# Side-chain changes in a minibinder against an Aggregatilinea DUF2867 protein

The target, a DUF2867 domain-containing protein from Aggregatilinea (possibly a single domain of it): MDHGIEYARQFPALAAYMDDADHIDIKHIDARLDLRAFVAATMTYEPGWMVALYRIRERLVRVLGIPSDGVPIGQGQTRPEDLVFAPGGKVSFFNTLAAEEDRFWLGAVDDTHLSAGAAIVAEPLGEGVNRFYTITVVHYHNQRGRVYFNIIRPFHHLVVYTSMRSAIRRSHAAA

The 69-residue starting binder: EDALERFFEENPDAAEDFMEKMKAFLKERKKAGTLTDQDIVDFFKKNGPGEPSKSELKFYKLLFKAFLQ

The two are predicted to dock like this:
Amino acid sequence: MDHGIEYARQFPALAAYMDDADHIDIKHIDARLDLRAFVAATMTYEPGWMVALYRIRERLVRVLGIPSDGVPIGQGQTRPEDLVFAPGGKVSFFNTLAAEEDRFWLGAVDDTHLSAGAAIVAEPLGEGVNRFYTITVVHYHNQRGRVYFNIIRPFHHLVVYTSMRSAIRRSHAAA
Amino acid sequence: EDALERFFEENPDAAEDFMEKMKAFLKERKKAGTLTDQDIVDFFKKNGPGEPSKSELKFYKLLFKAFLQ
């Protein structure tokens, strides 16, 4: 078992959400940031190419015959202090399911074809440095959800990876 | 899609550049009104991990053609 997955499972909300998942992936990066700063930088990063990709996603969903509400795009960057770290709050298009200050944030989107969750977990390494795990959890609701995710899968990894690196560029922390 | 995922893992600094080039490519193809299989193959050979496999090409065709609709 990946250490980051094991570390995340210490939190009951994360363990529960990961149970019976159809897809789990994990990435990590070390940064001199607190959790709010990392979540704000990572989850609200929206460069022009990423906006274009979300527009393509909307067309792909229609081609696949998936009823979907679309994703809100162009929300801009959110300051760490303006994040609502509580159930019912939102970060980007994710609804916060659970959070503990400086420990973890779990957000999810539930759609007709799949549910997608993002968990960000901070493991302190000392001297203000955290190892941040970004965990993607997908639960398919039908075959179209599985097909959809397999089509977008490589771009999903690109989006997550570049978003995490954006947090490093906006900070003074060493990687 | 193992090849593209592996490419980004091995070339982290190239990831945003690749996406900017993909955006520009698709915008130009939309303006031109055409997108051939060879156009897609050439894009990935020049800017990505190399020539896509037949199965990879099927996925890229679906994705890129959705953009042009």

The site on the target was largely helical. One stretch presented W49, A52, L53, I56 and L60; another presented I151, I152, P154, F155, L158 and Y161. Around these mostly hydrophobic residues lay Y45, H157, T162 and the arginines R59, R165 and R169. The binder approached with helices 1, 2 and 4.

All structures and outcomes here were computed, and no binding was measured experimentally. Each candidate was made from the best design so far, the incumbent, and compared with it.

## K30M

Binder K30, in helix 2, sat close to target R59, positive charge beside positive charge. The calculation disfavored methionine there. The candidate could not be placed confidently on the target, so the contacts offered no explanation for why removing an apparent repulsion failed to help.

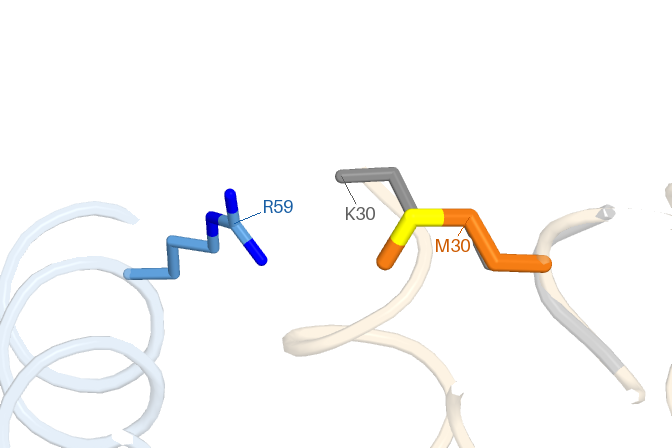
K30M beside target R59, laid onto the incumbent's pose, with the old side chain gray, the new one orange and target residues blue. Throughout, dashed lines are the polar contacts of just the one model drawn; the text counts only contacts that most of the models share.

## E16M

In helix 2, binder E16 hydrogen-bonded to target Y45, formed a salt bridge with R169 and rested against W49 and T162. This change was disfavored, and its binding mode was left uncertain. Methionine cannot stand in for a carboxylate, so losing the polar anchor to Y45 and R169 was a plausible cause.

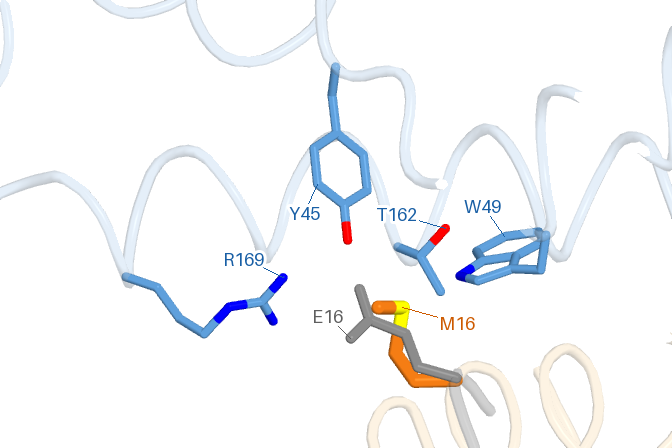
E16M laid onto the incumbent's pose, with target Y45, W49, T162 and R169.

## A66L

Binder A66, in helix 4, touched target R59 and L60. Leucine was favored by the calculation, and this candidate became the incumbent. L66 kept both neighbors, reached I56 and made a backbone hydrogen bond to R59, while binder L4 lost touch with target P154. The longer side chain probably covered hydrophobic surface that alanine had left open.

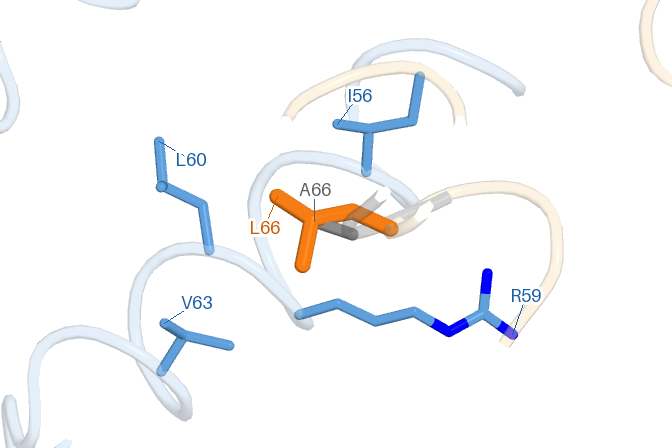
A66L with target I56, R59, L60 and V63.

## F8Y+P12I+A15I

Binder F8, in helix 1, lay against target P154, F155 and L158; in helix 2, P12 met Y161 and A15 met L158. The calculation strongly disfavored the combination, which yielded no reliable complex. Added bulk may have crowded the target helix, but no single change could be blamed.

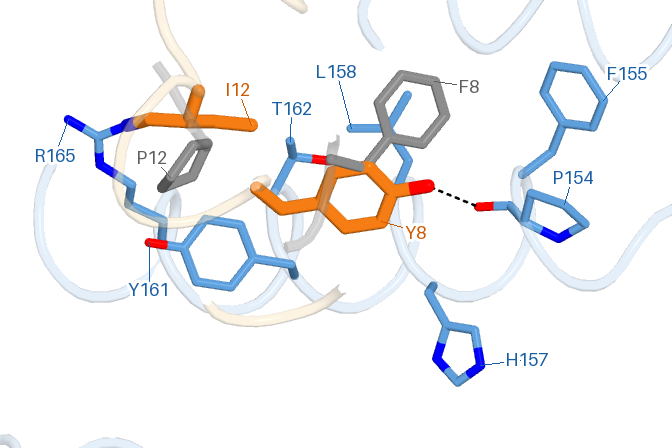
F8Y and P12I with target P154, F155, H157, L158, Y161, T162 and R165.

## F8A

This candidate removed the ring of binder F8, which contacted target P154, F155 and L158. It was strongly favored and took over as incumbent, carrying A66L with it. A8 touched L158 and Y161, and its neighbors found new partners: binder D2 met target P154, L4 met L158, and E9 met Y161 as P12 let go of it. The ring had probably kept helix 1 from settling against the target, despite its own contacts.

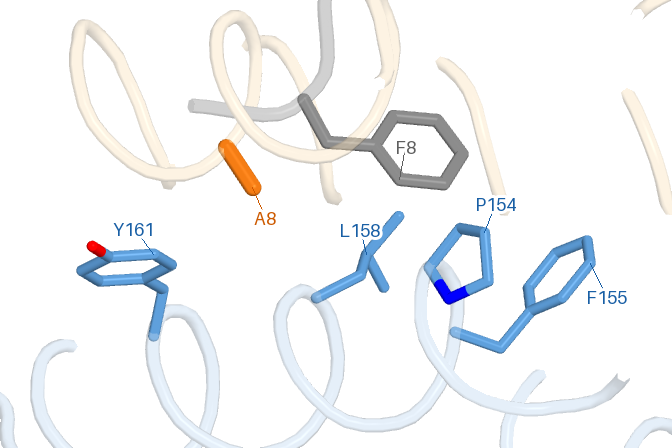
F8A with target P154, F155, L158 and Y161.

## L4I+E16D+F67Y

Binder L4, in helix 1, touched target F155 and L158. E16 now hydrogen-bonded to both Y45 and W49 and paired with R169, while F67, in helix 4, leaned on I56. Together these changes were disfavored by the calculation.

I4 lost L158, whereas D16 kept the hydrogen bonds and salt bridge, and Y67 added A52 and a backbone hydrogen bond to R59. Elsewhere, binder P12 parted from target T162, and D13 lost its packing with R165 and its salt bridge to R169. That loosening may have outweighed the gains, though its source was unclear.

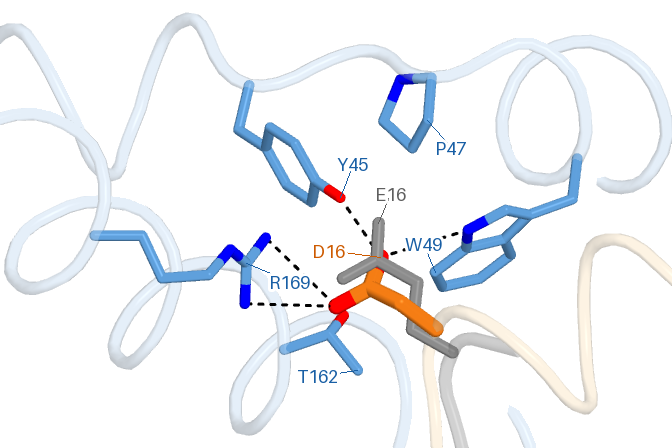
The E16D change with target Y45, P47, W49, T162 and R169.

## L4I

Here only binder L4, next to target F155 and L158, was changed. The calculation was indifferent, and leucine stayed. I4 held both contacts, so this change alone did not account for the preceding result.

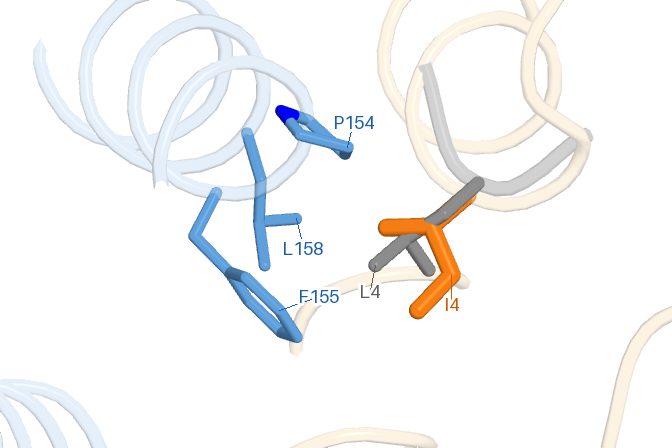
L4I with target P154, F155 and L158.

## F59N+L63F+F67Y

These changes all fell in binder helix 4, where F59 touched target I151, P154 and F155, L63 touched I56 and F155, and F67 touched I56. The calculation favored the set by a wide margin, and all three joined F8A and A66L in the incumbent.

N59 hydrogen-bonded to the backbone of target I151. F63 extended to L53 and I152, and Y67 again added A52 and the backbone hydrogen bond to R59. Binder F18, M22 and Y60 gained contacts with target L158, F155 and P154, respectively, although P12, E16 and M19 gave up some packing. Trading the ring at 59 for a small polar group may have let the helix seat better, but the credit belonged to the set.

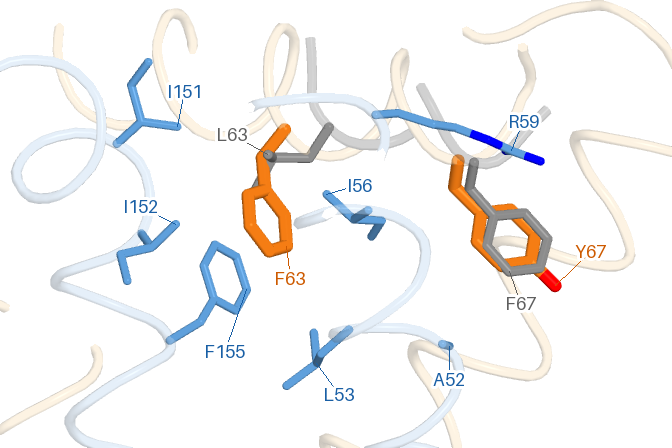
L63F and F67Y with target A52, L53, I56, R59, I151, I152 and F155.

## E16D

Binder E16, still engaged with target Y45, T162 and R169, was shortened by one methylene. Neither version was clearly favored, so glutamate remained. D16 preserved the Y45 hydrogen bond and R169 salt bridge and also hydrogen-bonded to W49. Set beside E16M, this suggested that the carboxylate mattered more than its reach.

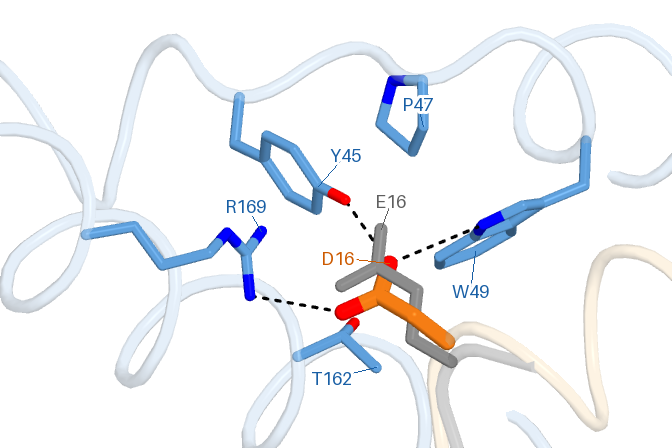
E16D with target Y45, P47, W49, T162 and R169.

## L62I

Binder L62, in helix 4, rested on target I151. Isoleucine left the calculation essentially unmoved and was not kept. It made the same contact, and gains elsewhere, including a hydrogen bond from binder E5 to target H157, brought no clear advantage.

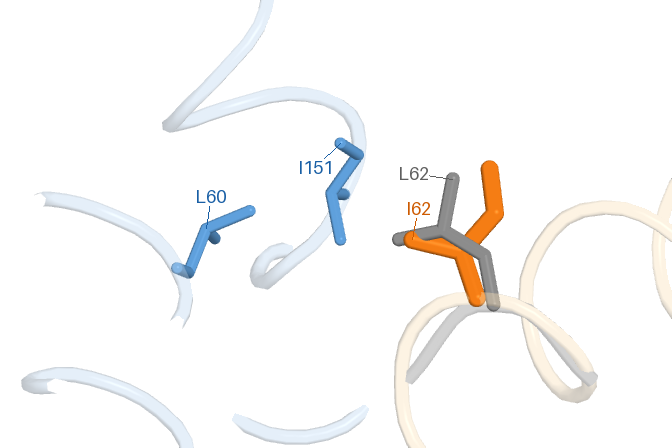
L62I with target L60 and I151.

## L4N

In this incumbent, binder L4 lay against target P154, F155 and L158. Asparagine was neither favored nor disfavored, and the incumbent stood. N4 gave up F155 but hydrogen-bonded to the backbone of P154, while binder N59 lost its hydrogen bond to target I151. Gains and losses may have cancelled; position 4 apparently did not require a hydrophobic residue.

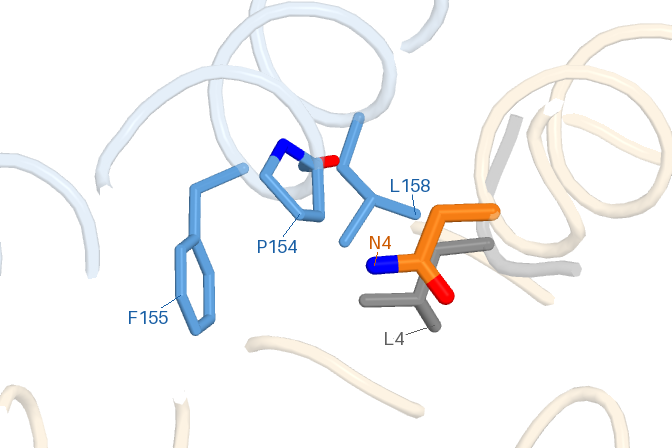
L4N with target P154, F155 and L158.

## F63L

This change restored the original leucine in place of binder F63, which touched target L53, I56, I152 and F155. The calculation judged the two about equal, and F63 stayed. L63 kept I56 and F155 and met I151, but no longer reached L53 or I152, and binder N59 again lost its hydrogen bond. The ring at 63 thus seemed unnecessary for the earlier gain, which pointed toward F59N, F67Y or their combination.

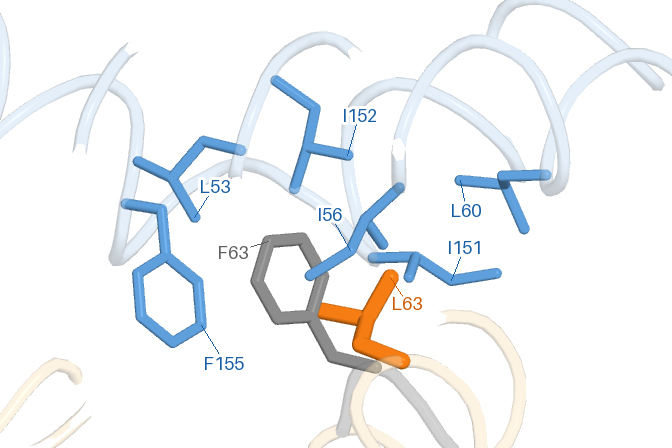
F63L with target L53, I56, L60, I151, I152 and F155.

## Y60I+F63D+F64I

These aromatic residues of binder helix 4 all touched target F155; Y60 also met P154, and F63 met L53, I56 and I152. Replacing them was heavily disfavored by the calculation, and no dependable binding mode emerged. Burying an aspartate among hydrophobic side chains was a likely cost, but the lost rings at 60 and 64 could also have contributed.

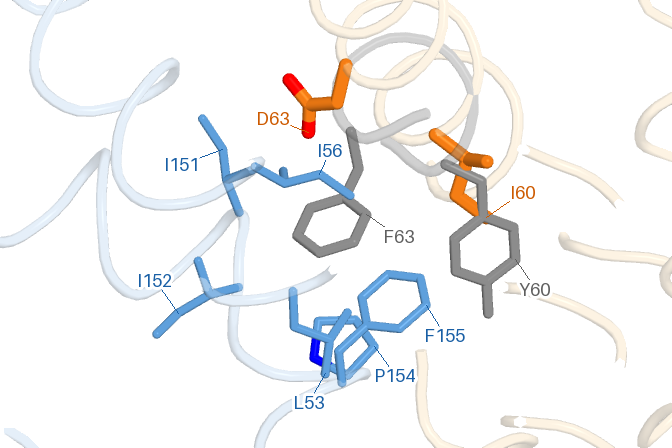
F63D and Y60I laid onto the incumbent's pose, with target L53, I56, I151, I152, P154 and F155.

## A15K

Binder A15, in helix 2, only grazed target L158 and T162. Lysine there was strongly disfavored. K15 lay against L158 and Y161, but binder A8 and E9 both lost Y161, and P12 lost R165. The long, charged side chain probably intruded where the helices approached closely, disturbing contacts that had appeared with F8A.

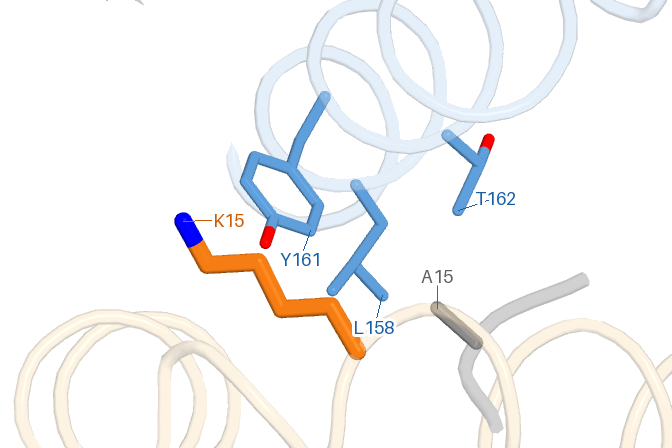
A15K with target L158, Y161 and T162.

## E20R

Binder E20, in helix 2, rested against target W49. Reversing its charge made little difference to the calculation, and the change was dropped. R20 only brushed W49, suggesting that neither this contact nor the sign of the charge mattered much.

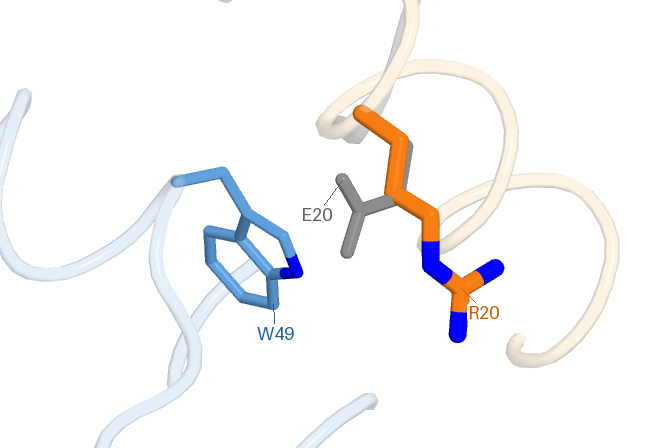
E20R with target W49.

## L62Y

Binder L62, the neighbor of target I151, was exchanged for an aromatic residue. The calculation showed no real preference, leaving the incumbent in place. Y62 retained I151 and added L60, so the position appeared to have room for a ring without rewarding it.

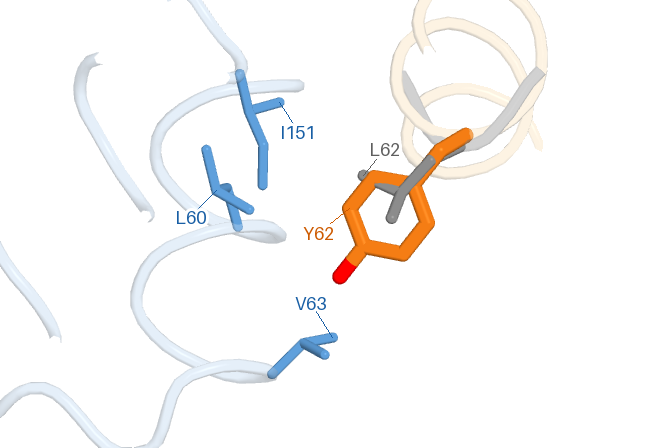
L62Y with target L60, V63 and I151.

## The resulting design

The best design overall was F8A+F59N+L63F+A66L+F67Y. The calculation strongly favored it over the start and modelled its interface with confidence.

Its sequence: EDALERFAEENPDAAEDFMEKMKAFLKERKKAGTLTDQDIVDFFKKNGPGEPSKSELKNYKLFFKLYLQ

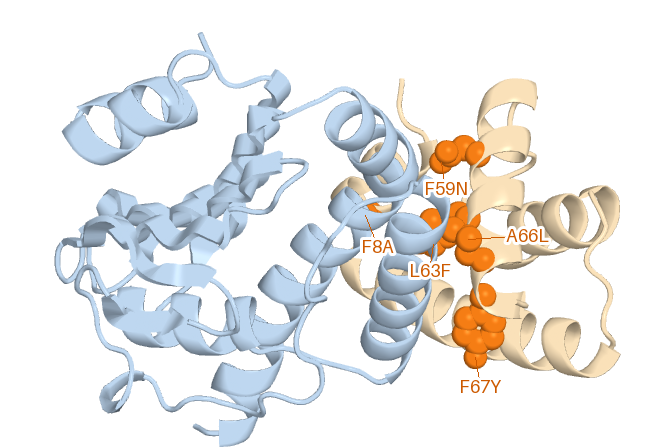
The final complex, with the target pale blue, the binder pale orange and side chains that differ from the start as orange spheres.

## What this target wants from a binder

The predictions favored hydrophobic coverage of target I56 and F155 by binder helix 4: leucine or phenylalanine at 63, and leucine over alanine at 66. Asparagine at 59 and tyrosine at 67 were favored as part of a set, with Y60 and F64 retained against target F155. Binder F18, M19 and M22 completed the modelled hydrophobic face, though they were never varied.

Near target L158 and Y161, the predictions favored small side chains, with alanine at binder positions 8 and 15. At 16 they favored an acid, either glutamate or aspartate, facing target Y45 and R169, while binder D13 made further salt bridges to R165 and R169. Binder positions 4, 20 and 62 tolerated the single changes tried.

The calculations argued against bulk at 8 or 15, against removing the carboxylate at 16, and against dismantling the aromatic cluster at 60, 63 and 64 while putting a charge in it. They also preferred K30 to methionine, despite the nearby target R59. Extra contacts alone were a poor guide: one of the large predicted gains came from making a side chain smaller.